Scientist: The target is an S1 motif domain-containing protein from Streptomyces, possibly just one domain of it. The site spans several strands and their neighbouring loops, and the binder is an antibody Fv.

Target sequence: MRDAWTALKQEFPFGSEVTGTVDRVAPFGIFISIDGGRPGSAFADVAGMHHGGTDGSLVMWPEVGDPVTGVVVDHTDGHEQLKLHLR

Starting Fv: VH: QVQLVQSGAEVRKPGASTKVSCKASGYNFTSSPMHWVRQAPGQGLEWMGIINPNVGTTTYAQKLQGRVTMTRDTSTSTVYMELSSLRSEDTAVYYCARDEVGGGIYINAAAYWGQGTLVTVSS VL: QSVLTQPSSVSGTPGQRVTISCSGSSSINIDVTFNWYQQLPGTAPKLLIYGNNKRPSGVPDRFSGSKSGTSASLAISGLQSEDEADYYCAAIDEVLSTVVFGGGTKLTVL

Backbone model:
Amino acid sequence: MRDAWTALKQEFPFGSEVTGTVDRVAPFGIFISIDGGRPGSAFADVAGMHHGGTDGSLVMWPEVGDPVTGVVVDHTDGHEQLKLHLR
Amino acid sequence: QVQLVQSGAEVRKPGASTKVSCKASGYNFTSSPMHWVRQAPGQGLEWMGIINPNVGTTTYAQKLQGRVTMTRDTSTSTVYMELSSLRSEDTAVYYCARDEVGGGIYINAAAYWGQGTLVTVSS
Amino acid sequence: QSVLTQPSSVSGTPGQRVTISCSGSSSINIDVTFNWYQQLPGTAPKLLIYGNNKRPSGVPDRFSGSKSGTSASLAISGLQSEDEADYYCAAIDEVLSTVVFGGGTKLTVL
């Protein structure tokens, strides 16, 4: 049963703003821990981290432990993770 | 302009190791992941793995786990792929390939490819 | 054996529309996205389609991609002789940081 995942999706619908802490850095993106979810229950891919400028010229990879804020752009049911675009 | 320049062709004996380099230029080296993909003669593309050049984290294809190691040197903007315990079926052209990020377009796709490095394993 | 299955060959004549299928096995996560690559003889692969259905700059709009569940399709309309090449689908799992290629399809024109 996916009661926790269903609850997480209901708390954080598309377009909602989420704050969290970088849990780990993977080759395609970063995992983020948020209140109400398990460690690493949110993910931002490389494109979702390119919000530092409109031209995408600088990618600043956050480090483990850094606070981040993002907007929910997807619920990835296969992995039970929120997909974020960081601010 | 983005360029990925790979080290030259190699001939190795079974049981040896090979280490192929890929020097990147024309973009912020640490900004995007780098893939390694190989292609045996007359065969299809086989993904080997990916490295995050900023922190050096990797994921390898399951069938190569334990034999492949990918590293990078940020001071030279170079990634490396080392394959150990070589067999004849490891004979292939080895490509590095970079995901496209920056320039306002994100893609989850190897968009820029090196010229390829032929590694021949023969007894 | 293959996680992504493509037909080994497809043929058509100039001006036709052809499709190349890419069928995912039951092991593929529903969240994967699909890319397509064209490979001309003796060259490195060229990205043709990314994000299931998007074209990089410089790829003609007669190439189109689509995703249905864990499967993908590449369509080529207005087939031209220079389209003769090998075509590969790839499935990307962003969360696992993994990529898998299909076995490839040889497109023959004429």

How should I read the results?

Colleague: All structures and outcomes are computed, with none measured by experiment. H: and L: mark the antibody's heavy and light chains, each numbered sequentially, and unprefixed residues belong to the target. Each round is compared with the template, the best design so far.

Scientist: L:Leu96 in CDR-L3 rests against His79. Does L:Leu96 to Ile raise, lower or preserve binding?

Colleague: It is predicted to preserve it, so the template stays. Isoleucine only grazes His79, suggesting that this contact contributes little.

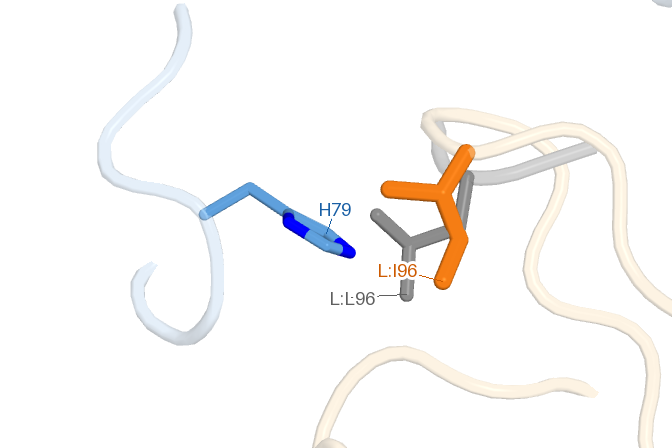
L:Leu96 to Ile beside His79, with the old side chain gray, the new one orange and target residues blue. Only one of the repeated predictions is pictured each time, with dashes for its possible hydrogen bonds; the discussion ignores those that don't recur across predictions.

Scientist: L:Ser97 lies against Pro27 and Phe28 and hydrogen-bonds to the Phe28 backbone. Is L:Ser97 to Thr likely to be harmful?

Colleague: Yes, predicted binding is far worse. The variant has no reliable pose, so any explanation is tentative, but the extra methyl may not fit against this loop.

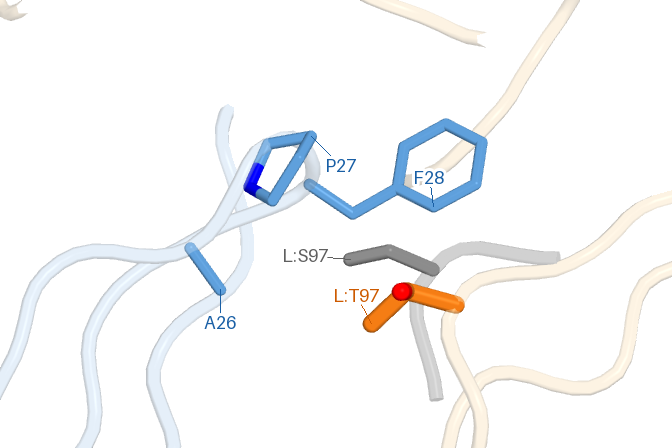
L:Ser97 to Thr, overlaid on the earlier pose, near Ala26, Pro27 and Phe28.

Scientist: L:Ile30 in CDR-L1 just brushes Gly78. Which binds more strongly, L:Ile30 to Asp or the template?

Colleague: The template, by prediction. Aspartate makes no lasting target contact, though H:Ser31 picks up Leu58. Perhaps a charge replacing a hydrophobic side chain unsettles CDR-L1.

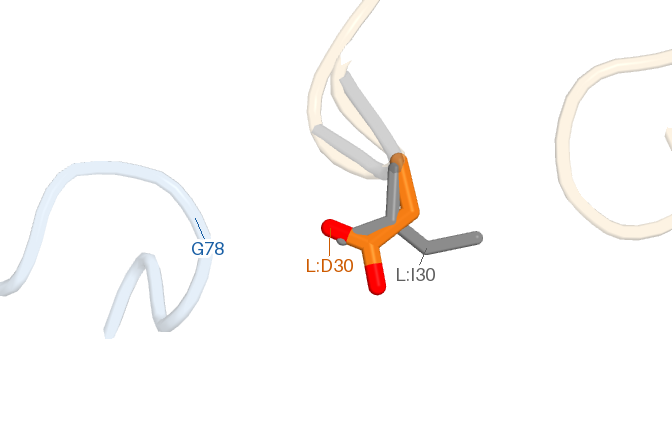
L:Ile30 to Asp near Gly78.

Scientist: L:Asn29 touches Gly78 and His79, hydrogen-bonding to the former's backbone and to the latter. What does L:Asn29 to Leu do to binding?

Colleague: Predicted binding holds steady, and asparagine stays. Leucine keeps none of those contacts, so they seem dispensable, perhaps because exposed hydrogen bonds gain little over bonds to water.

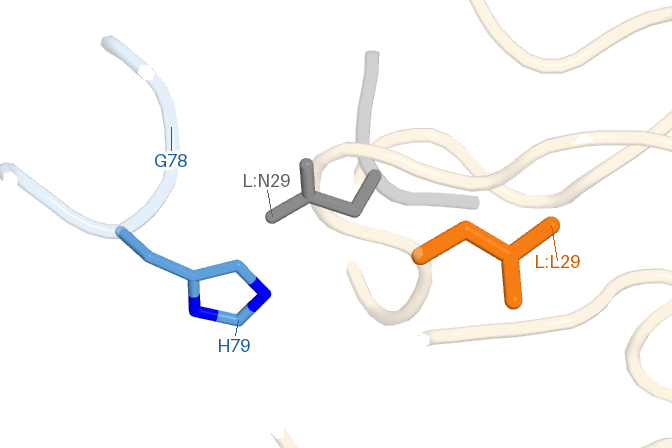
L:Asn29 to Leu near Gly78 and His79.

Scientist: H:Tyr106 in CDR-H3 covers Val46 and Ala47. Would H:Tyr106 to Ser hurt?

Colleague: No, it is likely neutral, and we keep tyrosine. Serine retains only Ala47, while L:Glu94 shifts its packing from Asp45 to Phe28. The large ring appears unnecessary.

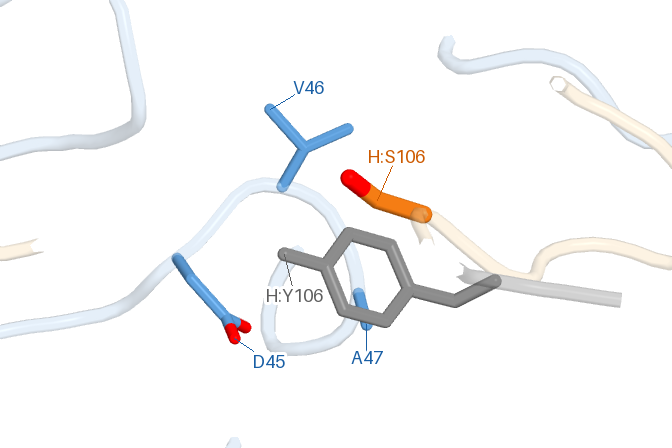
H:Tyr106 to Ser near Asp45, Val46 and Ala47.

Scientist: H:Asn108, in the same loop, contacts Phe28. How does H:Asn108 to Lys rank against the template?

Colleague: The variant is predicted to bind more strongly and becomes the template. Lysine forms a salt bridge with Asp45, and CDR-H2 gains contacts with Val25, Pro27 and Trp61. The positive charge plausibly suits Asp45, which also has the acidic L:Glu94 nearby, and seems to outweigh any repulsion from Lys83.

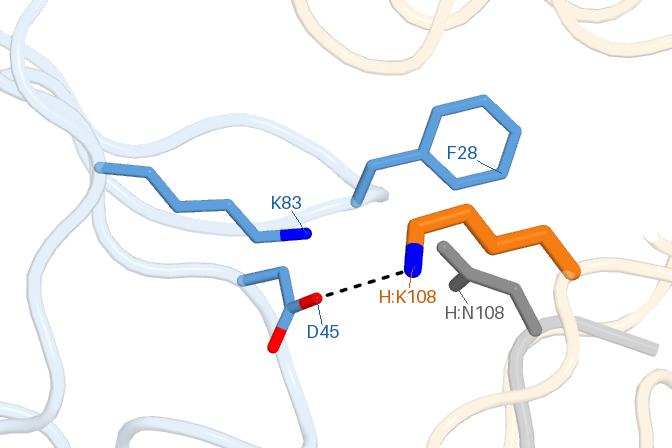
H:Asn108 to Lys with Phe28, Asp45 and Lys83.

Scientist: H:Thr57 in CDR-H2 now sits on Val25, Ala26 and Pro27. Which way does H:Thr57 to Val move binding?

Colleague: It raises predicted binding and is carried forward. Valine touches the same residues. Swapping a hydroxyl for a methyl keeps the shape and probably matches this nonpolar patch better.

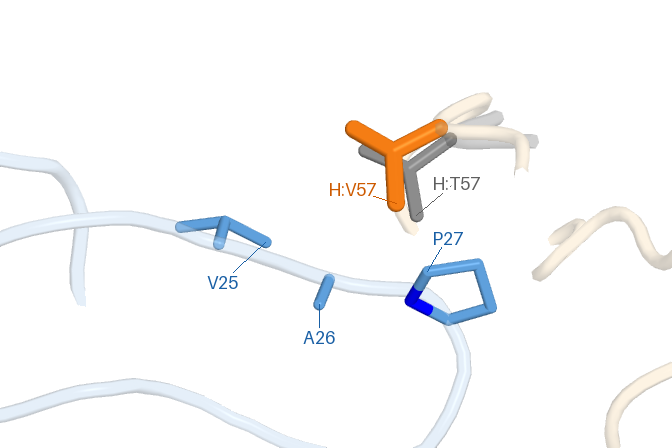
H:Thr57 to Val against Val25, Ala26 and Pro27.

Scientist: H:Tyr106 now reaches Phe28, Asp45, Val46 and Ala47. Is H:Tyr106 to His likely to do harm?

Colleague: No, the prediction is neutral, leaving the template unchanged. Histidine keeps just Phe28 and Val46. As with serine, the position seems tolerant of reduced contact.

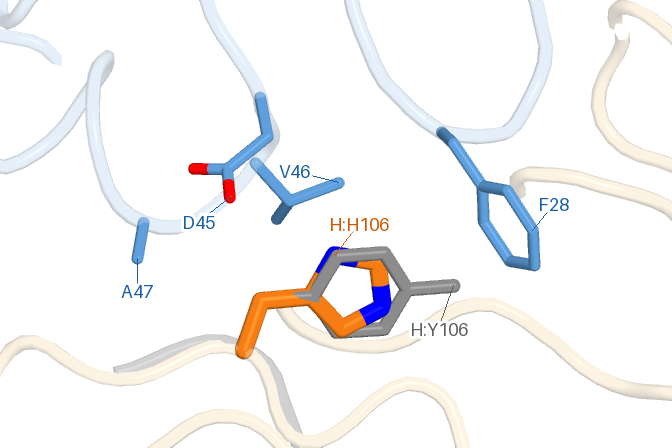
H:Tyr106 to His with Phe28, Asp45, Val46 and Ala47.

Scientist: L:Asp93 in CDR-L3 touches His79 and hydrogen-bonds to it. Is L:Asp93 to Leu or the template stronger?

Colleague: Neither; they are modelled as equivalent, so aspartate remains. Leucine leaves His79 and skims Phe28. The salt bridges from H:Lys108 to Asp45 and L:Glu94 to Lys83 disappear. A new hydrogen bond from L:Val95 to Arg24 involving backbone, and less repulsion between L:Glu94 and Asp45, may compensate.

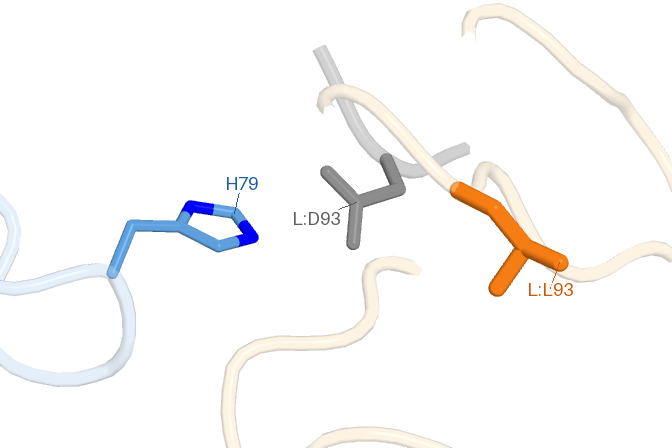
L:Asp93 to Leu near His79.

Scientist: H:Val57 lies across Val25, Ala26 and Pro27. Does H:Val57 to Phe raise, lower or preserve binding?

Colleague: It lowers predicted binding sharply. Phenylalanine contacts only Val25. The patch apparently suits a compact hydrophobic group and cannot seat a ring.

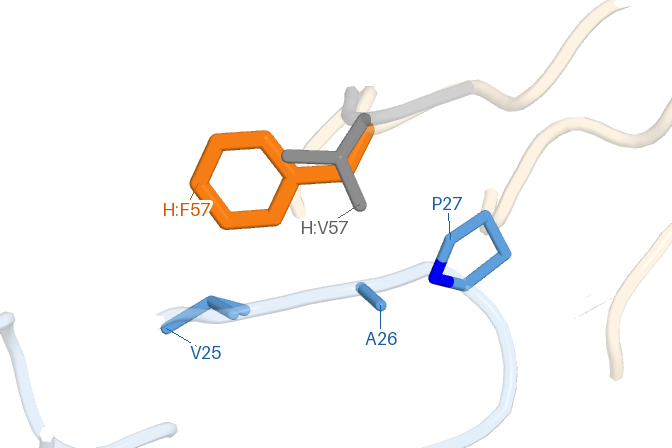
H:Val57 to Phe near Val25, Ala26 and Pro27.

Scientist: H:Ala110 in CDR-H3 has no consistent target contact. Could H:Ala110 to Pro be harmful?

Colleague: Yes, it is likely harmful. Proline makes no steady contact either, but H:Tyr106 loses Phe28 and Asp45. Its constrained backbone may reshape the loop.

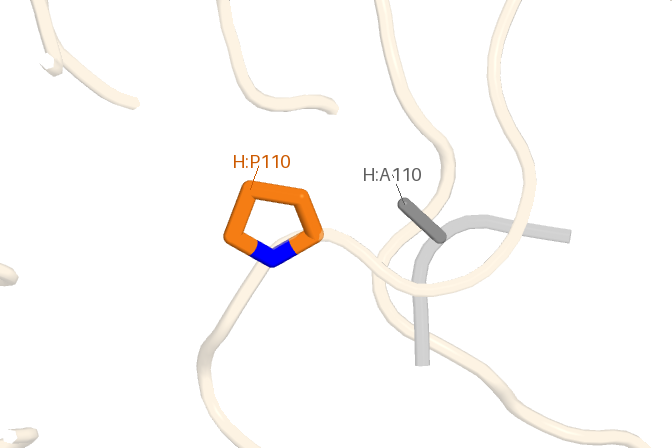
H:Ala110 to Pro, with no target residue close enough to draw.

Scientist: H:Val55 in CDR-H2 nestles against Val25 and Trp61. Where does H:Val55 to Leu rank?

Colleague: Below the template in predicted binding. Leucine keeps both partners, and H:Lys108 adds packing on Asp45, so the contacts don't explain the drop. Valine's shape may simply fit better.

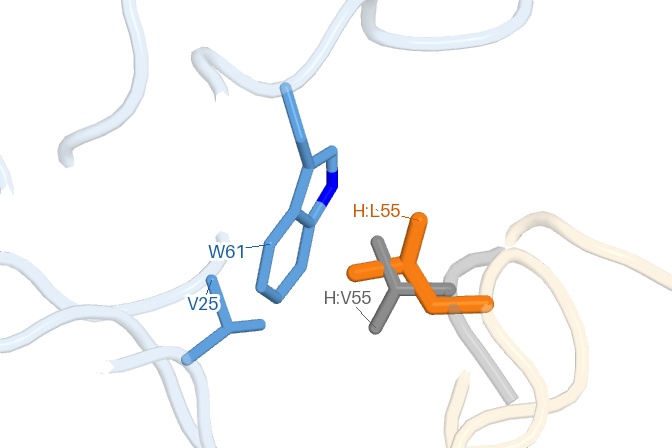
H:Val55 to Leu with Val25 and Trp61.

Scientist: H:Pro33 in CDR-H1 meets Val46. What effect does H:Pro33 to Tyr have?

Colleague: Predicted binding falls steeply. Tyrosine contacts Pro27 and Phe28 instead, hydrogen-bonding to the Pro27 backbone. Meanwhile H:His35 and H:Tyr106 lose Phe28, and H:Asn52 loses Trp61. The ring probably crowds out its neighbours.

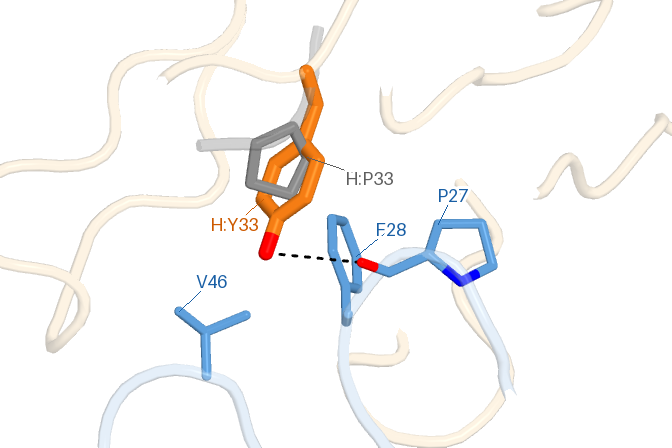
H:Pro33 to Tyr with Pro27, Phe28 and Val46.

Scientist: H:Ala109 in CDR-H3 makes no persistent target contact. Is H:Ala109 to Gly likely to hurt?

Colleague: No, it is likely beneficial, and joins the template. Glycine barely reaches Phe28. H:Asn28 gains a hydrogen bond to the Gly56 backbone, while H:Tyr106 and L:Ser97 lose their Phe28 contacts. The benefit may be indirect, with extra room or flexibility letting the loop settle.

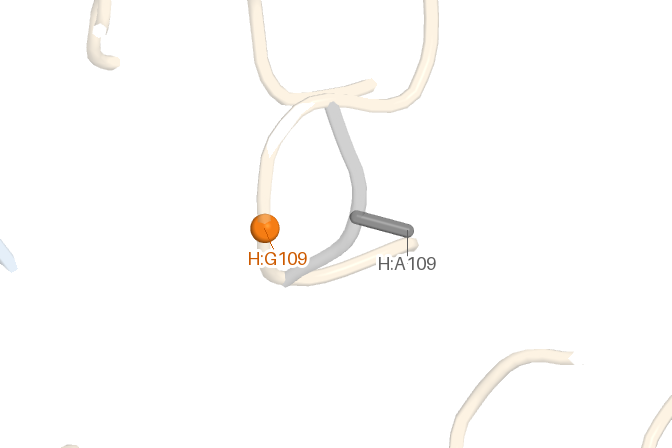
H:Ala109 to Gly, with no target residue within drawing range.

Scientist: H:Val55 still touches Val25 and Trp61. Which is stronger, H:Val55 to Pro or the template?

Colleague: The template is expected to bind more strongly. Proline, like leucine, keeps both partners, so the cause is unclear. Both lack valine's branching next to the backbone, which may matter here.

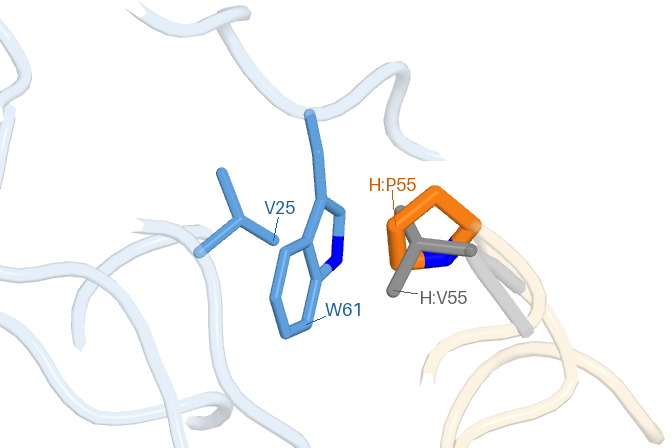
H:Val55 to Pro with Val25 and Trp61.

Scientist: H:Pro33 remains against Val46. How does H:Pro33 to Leu affect binding?

Colleague: It lowers it in the prediction. Like tyrosine, leucine moves to Pro27 and Phe28, and H:His35 loses Phe28. H:Tyr106 also loses Val46, and gains elsewhere, including L:Ser97's restored hydrogen bond, don't make up the difference. Proline's compactness seems important.

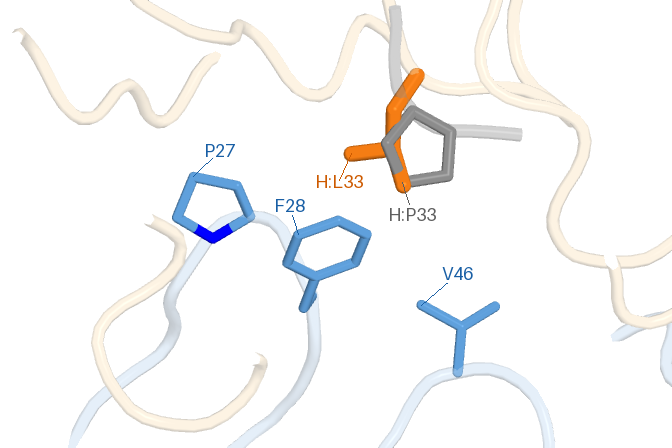
H:Pro33 to Leu with Pro27, Phe28 and Val46.

Scientist: H:Val101 in CDR-H3 now only grazes Val46. Would H:Val101 to Ser be harmful?

Colleague: Yes, predicted binding is much weaker. Serine grazes Val46 too, but H:Pro33 loses that residue, and the hydrogen bonds from H:Asn28 to Gly56 and H:Asn54 to Val59 vanish. Valine may brace the heavy-chain loops.

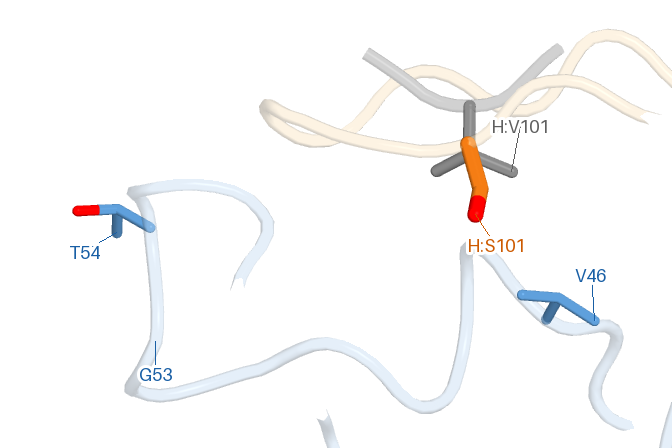
H:Val101 to Ser near Val46, Gly53 and Thr54.

Scientist: H:Gly109 lightly brushes Phe28. How does H:Gly109 to Lys compare with the template?

Colleague: It is predicted to bind far more weakly. Lysine finds no stable target partner. CDR-L3 gains some contacts, but H:Lys108 loses Phe28, H:Tyr106 loses Ala47 and H:Asn28 loses Gly56. Since glycine also beats alanine, space here is probably tight.

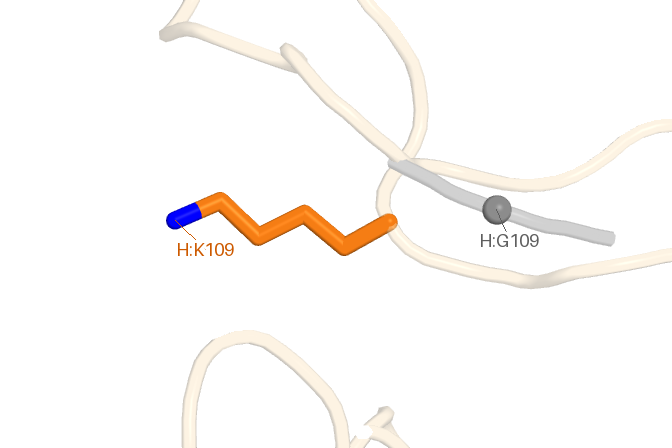
H:Gly109 to Lys, with the old binder overlaid on the new pose and no target residue close enough to draw.

Scientist: Which design comes out best overall?

Colleague: The one combining three substitutions: H:Asn108 to Lys, H:Thr57 to Val and H:Ala109 to Gly. Its predicted binding is far better than the starting design's, with moderate confidence in the modelled interface.

Final Fv: VH: QVQLVQSGAEVRKPGASTKVSCKASGYNFTSSPMHWVRQAPGQGLEWMGIINPNVGVTTYAQKLQGRVTMTRDTSTSTVYMELSSLRSEDTAVYYCARDEVGGGIYIKGAAYWGQGTLVTVSS VL: QSVLTQPSSVSGTPGQRVTISCSGSSSINIDVTFNWYQQLPGTAPKLLIYGNNKRPSGVPDRFSGSKSGTSASLAISGLQSEDEADYYCAAIDEVLSTVVFGGGTKLTVL

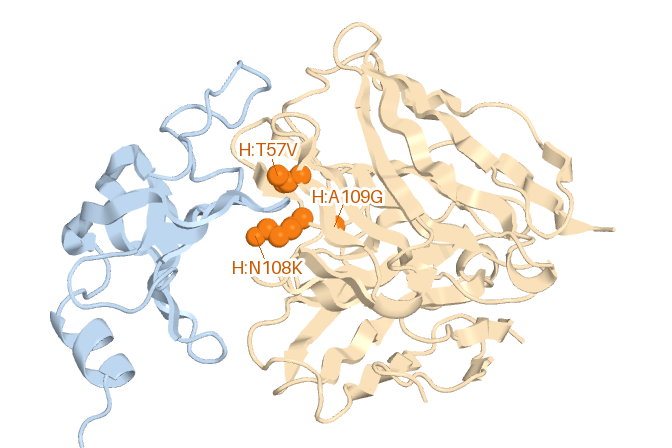
The final complex, with the target pale blue, the binder pale orange and side chains changed from the start as orange spheres.

Scientist: So what does this target want from a binder?

Colleague: The predictions favor compact nonpolar side chains around Val25 to Phe28, Val46 and Trp61, namely H:Pro33, H:Val55 and H:Val57, with the small L:Ser97 beside Pro27. They favor lysine at H:108, facing Asp45. They also favor H:Val101, H:Gly109, H:Ala110 and L:Ile30, which hardly touch the target and probably support loop shape.

H:His35, H:Ile50 and L:Ile92 also surround Phe28, but are untested. H:106, L:29, L:93 and L:96 tolerate the substitutions tried without predicted gain. The predictions argue against added bulk at H:33, H:55, H:57, H:109 or L:97, proline at H:55 or H:110, and polar replacements for H:Val101 or L:Ile30.